Binder edits against a MaoC-like domain protein

The target was a MaoC-like domain-containing protein from Alphaproteobacteria. Its site comprised an exposed strand near the N-terminus, the loops and helical segment preceding it, and part of a neighbouring helix.

Target sequence: MIASLRPEQIETGASVSIEHRITEVDIDAFAALTGDVSPLHMDADFARSRGFRGRVAHGVLLSGFVSRLFGVHLPGRDCLLQSMTMKWAAPACAGDLLRFSATVSQISPAAGAMLAEVNVENVETGQLLAKGKVQAGFTGDVT

Starting binder, a 65-residue miniprotein: REVLTAAEARRLLREAPIGEALDPDAEPVPVDVEPDPDDPDRYLLYVVFTTRGDRVVLVWPARRR

A model of the two together, with the target as the first chain:
């Protein structure tokens, strides 16, 4: 099910989060799609030699789950992402349970725009992995 | 200041546009309610559900009036 919210129906403070365990299958799929086969992501022994617990998830793969928050849940089908800024504070490794969250900080029905703040956290450690800001527009904005 | 009962909060969520969009998951999830610390005229409705095997939490502001 994909939500279908118009800007007039959304208030500041509305939020959504997804808990998802990042897996080696996820990393493999992203690498196969994009060609980003850097050994930090693909080779567990290489990653461990550099001090990580295992294969490191691509930072931009995590942004795909952030995109899901907006395109599926808040606001859903009419969402058009206009900008996304992400700052990566710490890596996620294969097997980590992550929480991806977005909170509406501003909404303008007249402008057809929504601003949200984003976090990515490791659920099990409480560590902040990324912060972001997103601007979304709405398609079908007539009447 | 008025306090929403859990039943009133669940009804408001089911009647809200976002509440209609949440019904695709078969798992029953409780709706929790708390006052919005940043806006005394609002309550925050908490909804938990599963989609694509992932746990989703939605927080929806609601007003008495």
């Amino acid at each position: 099910m994909i939500a279908s919210l118009r800007p007039e129906q959304i208030e500041t403070g509305a939020s959504v989060s997804i808990e998802h365990r990042i897996t080696e299958v996820d990393i493999d799929a992203f690498a196969a799609l994009t060609g980003d086969v850097s050994p930090l992501h693909m080779d567990a022994d290489f990653a461990r030699s550099r001090g990580f617990r295992g294969r490191v998830a691509h930072g931009v793969l995590l942004s795909g789950f952030v995109s899901r928050l907006f395109g599926v849940h808040l606001p859903g089908r009419d969402c058009l992402l206009q900008s996304m800024t992400m700052k990566w504070a710490a890596p996620a490794c294969a097997g980590d349970l992550l929480r991806f969250s977005a909170t509406v900080s501003q909404i303008s029905p007249a402008a057809g725009a929504m601003l949200a703040e984003v976090n990515v956290e490791n659920v099990e450690t409480g560590q902040l992995l990324a912060k972001g800001k997103v601007q979304a527009g709405f398609t079908g904005d007539v009447t | 200041r008025e306090v929403l009962t859990a039943a009133e909060a669940r009804r408001l969520l089911r009647e809200a546009p976002i509440g209609e969009a949440l019904d695709p998951d078969a798992e029953p999830v409780p709706v929790d309610v708390e006052p919005d610390p940043d806006d005394p005229d609002r309550y925050l409705l908490y909804v938990v559900f599963t989609t694509r095997g992932d746990r989703v939490v939605l927080v929806w502001p609601a007003r008495r009036r």

In the starting model, the binder's third strand paired with the target strand through backbone hydrogen bonds at target S15, S17 and E19. Its second helix lay against target A3, L5 and Q9, and its second strand reached target E11, R68 and H73. All structures and binding changes here were computational predictions, not experimental observations. Each variant was compared with the working design, the best one up to that point.

1. I to V at binder position 18 was predicted to be harmless, with no real gain either. Isoleucine in the second helix had rested against target L5, whereas the shorter valine only grazed it. A looser fit here seemed tolerable, but the working design kept I18.

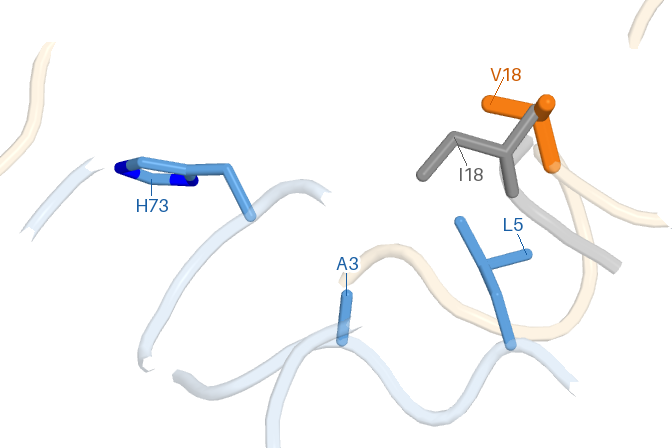
I to V at binder position 18, with the old side chain gray, the new one orange and target A3, L5 and H73 blue. Here and below, any dashes link polar atoms that lie close in one sampled model; only those that persist from model to model count as bonds in the text.

2. P to A at position 61 was predicted to be harmful. This third-strand proline had lain against target G13 and A14, and the variant could not be placed reliably on the target. The ring may have supplied both a compact contact surface and a backbone restraint that alanine lacked.

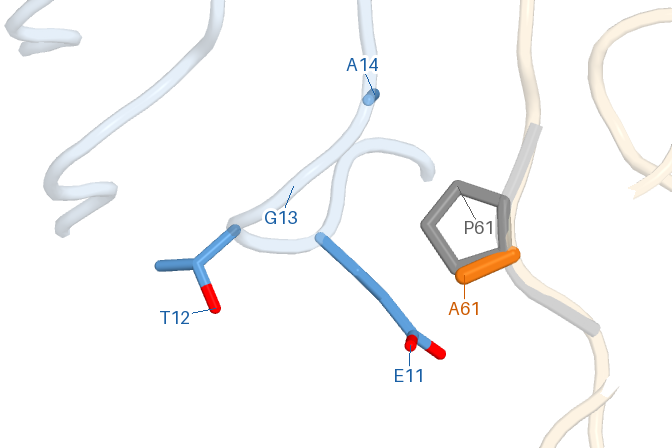
P to A at binder position 61, beside target E11, T12, G13 and A14.

3. Replacing W with V at position 60 came out as very harmful in the prediction. The third-strand tryptophan had spanned target L5, Q9, I10 and A14. No dependable bound arrangement emerged with valine, which was probably too small to cover that largely nonpolar patch.

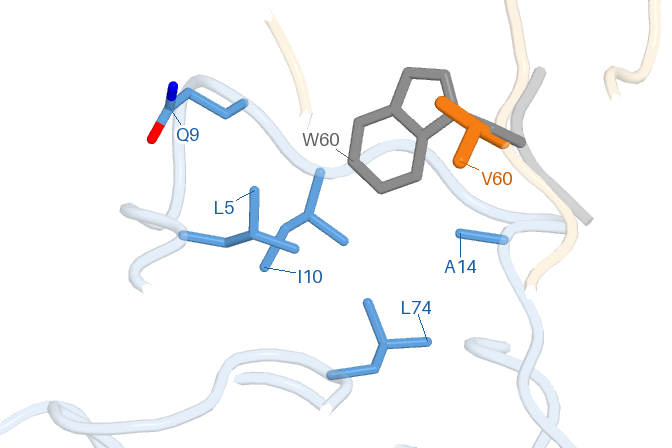
W to V at binder position 60, with target L5, Q9, I10, A14 and L74.

4. P to Q at position 61 was predicted to be very harmful, and left the binding mode uncertain. A flexible, polar side chain was presumably a poor partner for target G13 and A14. With both a smaller and a larger replacement faring badly, proline's particular shape appeared to matter.

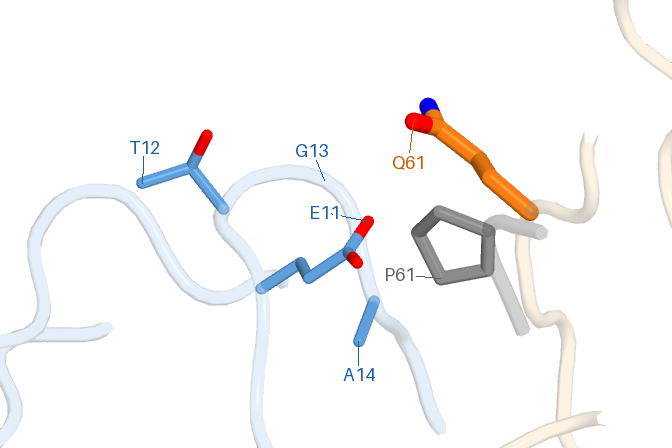
P to Q at binder position 61, beside target E11, T12, G13 and A14.

5. D to F at position 54 and V to A at position 57, both in the third strand, were together predicted to be very harmful. Binder D54 had nestled against target I18, hydrogen-bonded to H20 and formed a salt bridge with R68, while binder V57 had paired its backbone with target S17. The variant had no reliable placement. Phenylalanine could not supply those polar bonds, and alanine favors strands less than valine, so either edit could have contributed.

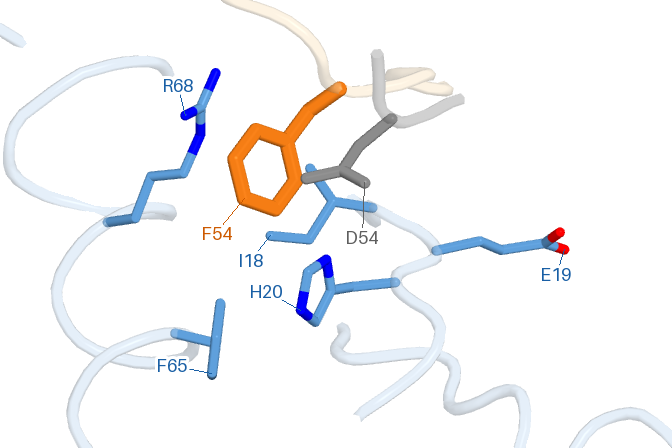
D to F at binder position 54, with target I18, E19, H20, F65 and R68.

6. On its own, D to W at position 54 was predicted to be harmful. The model no longer settled on a convincing complex. A bulky, neutral ring probably could not stand in for a small carboxylate beside target H20 and R68.

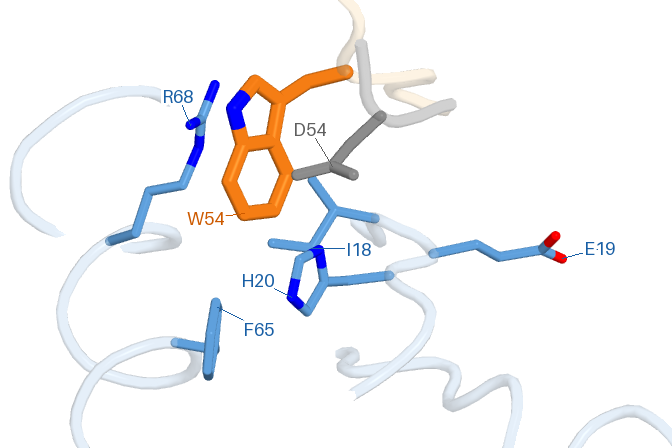
D to W at binder position 54, with target I18, E19, H20, F65 and R68.

7. For D to Q at position 54, the predicted effect was harmful, again without a trustworthy complex. Glutamine could still form hydrogen bonds, but it was longer and had no charge to offer target R68. All the replacements tried here pointed to a need for aspartate's charge, its short reach, or both.

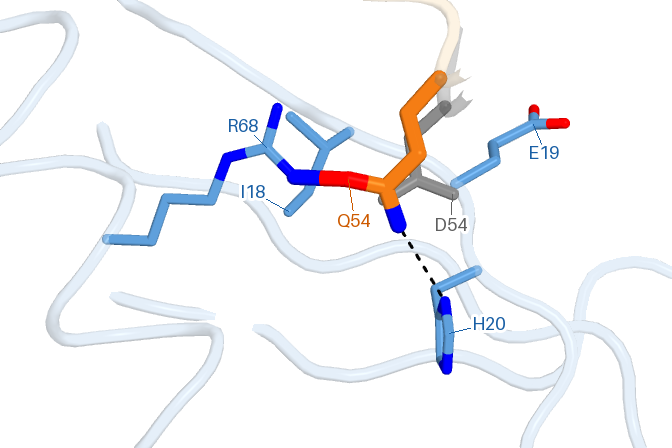
D to Q at binder position 54, near target I18, E19, H20 and R68.

8. G to A at position 19 was predicted to be helpful, and A19 entered the working design. Neither residue made a lasting contact with the target, so the interface did not explain the gain. Alanine favors helices more than glycine does, and may have steadied the binder's second helix.

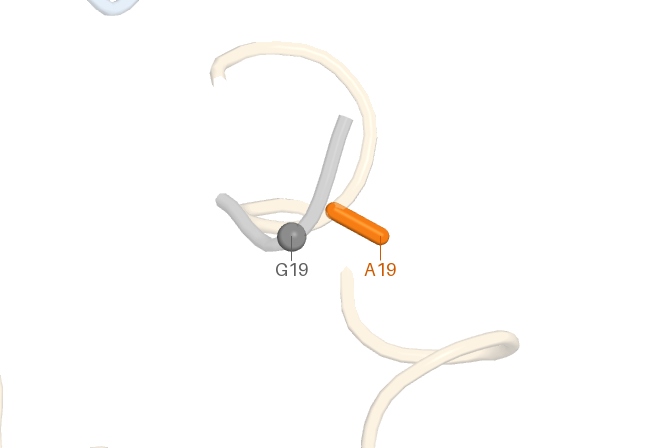
G to A at binder position 19, with no target residue close enough to draw.

9. A to V at position 26 together with T to D at position 51 was predicted to be helpful, and both edits were carried forward. Loop position 26 had no persistent target contact before or after. In the second strand, aspartate kept threonine's backbone hydrogen bond to target R68, while adding a salt bridge to that arginine and contact with target H73. Charge pairing was the likelier explanation, although neither edit was tested alone.

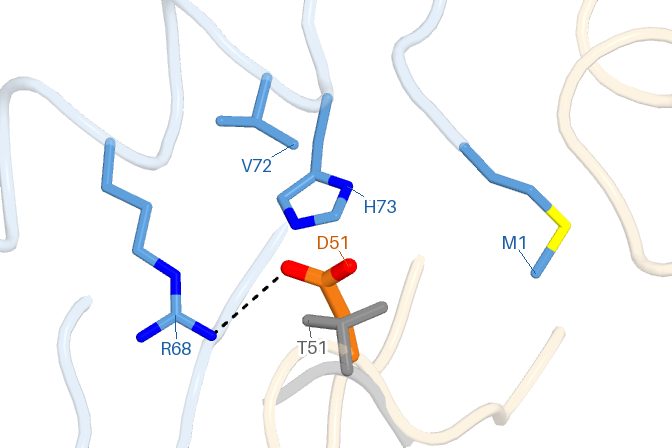
T to D at binder position 51, with target M1, R68, V72 and H73.

10. The model predicted D to P at position 23 to be helpful, and the working design took it up. Aspartate in this loop had made no regular target contact, and proline only brushed target M1. So light a touch explained little, though proline may have stiffened the loop in a useful shape.

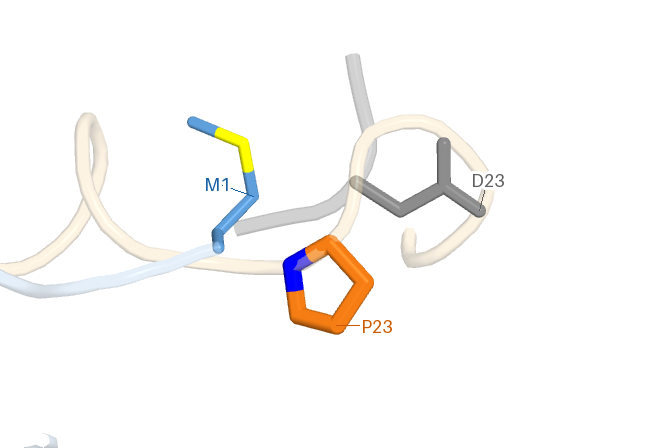
D to P at binder position 23, near target M1.

11. L to I at position 22 with V to F at position 59 was predicted to be very harmful. Loop residue 22 still skimmed target M1, and strand residue 59 kept its backbone bond to target S15. Binder W60 gained contact with target L74, but binder I18 lost target L5, and binder R63 lost its salt bridge to target E11. The interface seemed to have shifted, though neither edit could be singled out.

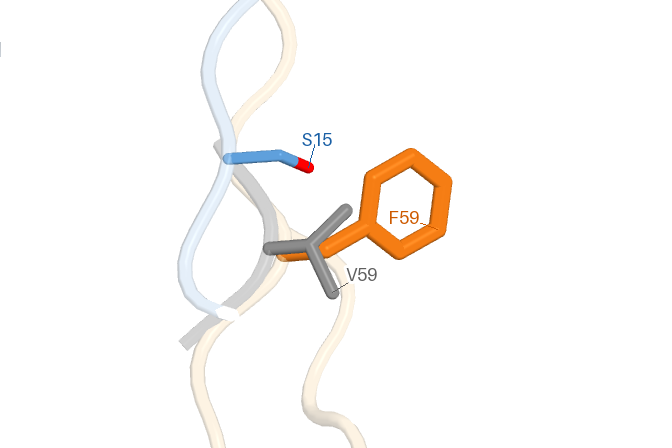
V to F at binder position 59, beside target S15.

12. R to F at position 63 was very harmful by prediction. The third-strand arginine had formed a salt bridge with target E11, whereas phenylalanine merely lay against it. Binder R42 lost its own bridge to E11 too, suggesting that the aromatic ring had disturbed the charge pairing around this glutamate.

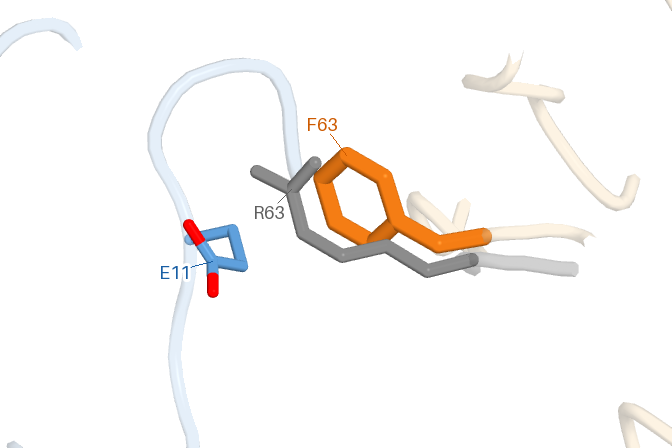
R to F at binder position 63, beside target E11.

13. V to D at position 59 was predicted to be harmful. The backbone pairing with target S15 survived, aspartate added another hydrogen bond to that serine, and binder P61 picked up contact with target E11. These gains did not account for the outcome. Aspartate's poor fit to strand geometry, or the cost of shedding its water, may have outweighed them.

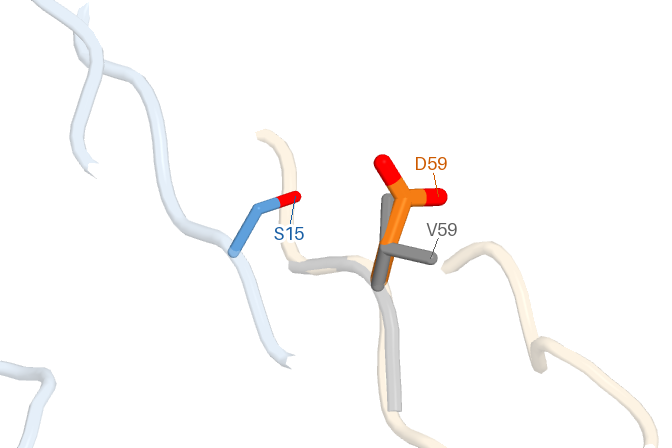
V to D at binder position 59, beside target S15.

14. Changing P to K at position 17 was predicted to be very harmful. Proline in the second helix had sat against target Q9, but lysine found no stable partner. Binder I18 lost target L5, and binder A21 moved from target A3 to L5. Proline had probably helped seat this helix on the target.

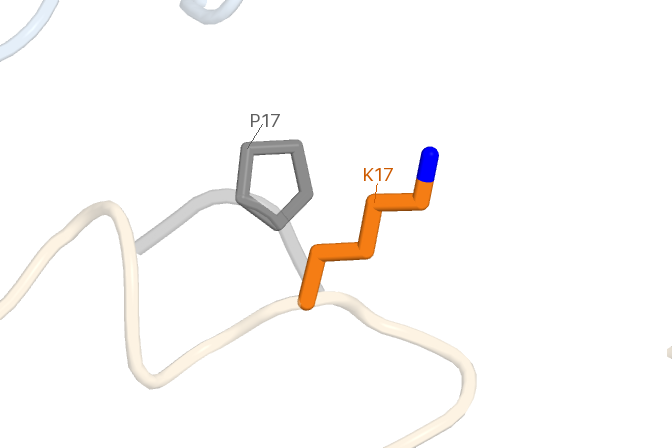
P to K at binder position 17, with the old binder laid onto the new pose and no target residue close enough to draw.

15. The pair of E to Q at position 20 and A to W at position 21, both in the second helix, was predicted to be harmful. Glutamine lost glutamate's faint contact with target M1. Tryptophan kept alanine's contact with target A3, and also reached target S4 and hydrogen-bonded to its backbone. The added contacts left the decline unexplained, though the large ring may have been awkward to accommodate.

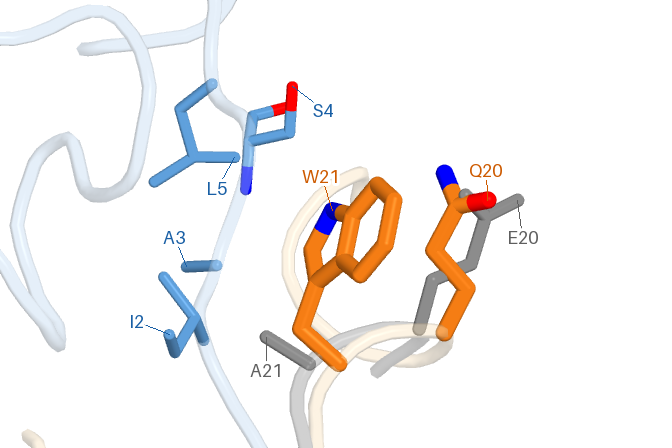
E to Q at binder position 20 and A to W at position 21, with target I2, A3, S4 and L5.

16. E to R at position 20 was predicted to be harmless but no better, so E20 stayed. The faint contact with target M1 disappeared here too. Tolerance of a charge reversal suggested that this position mattered little, and made W21 the likelier problem in the previous variant.

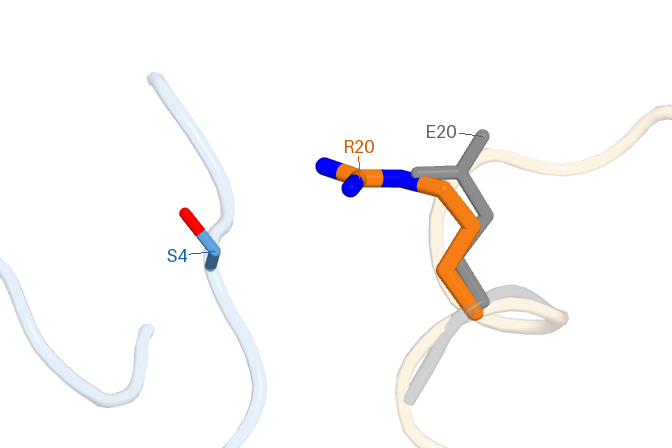
E to R at binder position 20, near target S4.

17. Combining F to N at position 49 with V to Y at position 56 was predicted to be very harmful. The original residues, on the second and third strands, had both pressed against target H73, and the variant had no credible bound position. Asparagine may have removed nonpolar cover, or tyrosine crowded the site, but the effects were not separated.

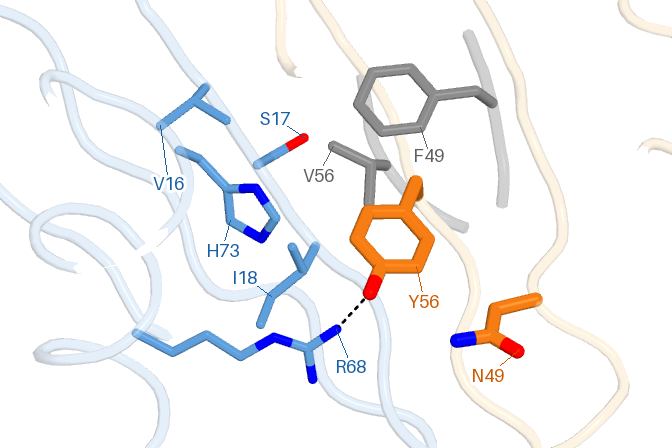
F to N at binder position 49 and V to Y at position 56, with target V16, S17, I18, R68 and H73.

18. R to Q at position 63 was predicted to be harmful. The salt bridge to target E11 dwindled to a glancing contact. Since neither an aromatic nor a neutral polar residue had matched arginine, its positive charge was probably what counted.

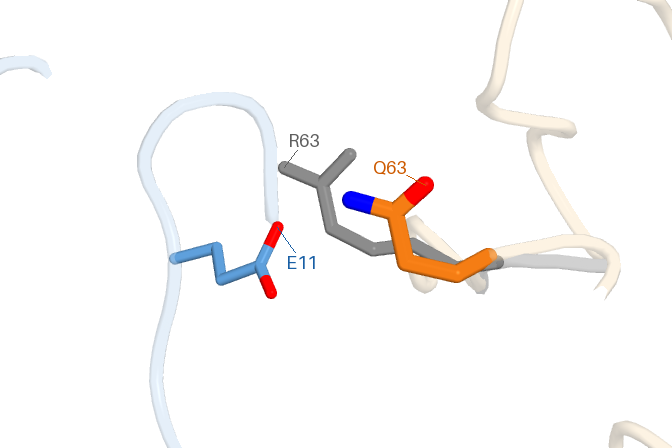
R to Q at binder position 63, beside target E11.

The best design overall was variant 10, carrying G to A at position 19, D to P at 23, A to V at 26 and T to D at 51. It was predicted to bind far better than the start. Its confidently modelled interface retained the original strand pairing, with additions that included binder P24 against target M1.

Final sequence: REVLTAAEARRLLREAPIAEALPPDVEPVPVDVEPDPDDPDRYLLYVVFTDRGDRVVLVWPARRR

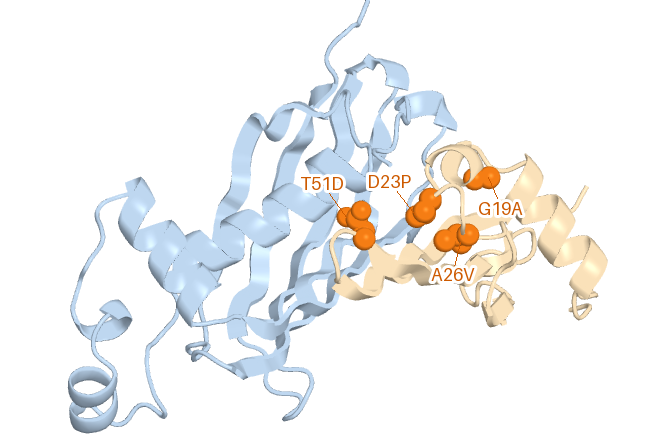
The final complex, with the target pale blue, the binder pale orange and side chains differing from the start shown as orange spheres.

For this target, the predictions favored a binder strand paired with target S15, S17 and E19, with valine retained at 59. Beside that pairing, they favored a large aromatic at binder 60 over target L5 and I10, and proline at 61 against target G13 and A14. Charges were best matched at both ends: aspartate at 54, and probably 51, for target R68, and arginine at 63, alongside R42, for target E11. Nonpolar F49 and V56 at target H73 appeared worth keeping, though they were only changed together.

Around the binder's second helix, the predictions favored proline at 17 and 23, alanine at 19 and probably a small residue at 21, with some latitude at 18 and 20. They argued against neutralizing 54 or 63, shrinking 60, replacing proline at 17 or 61, and assuming that an extra contact would improve binding.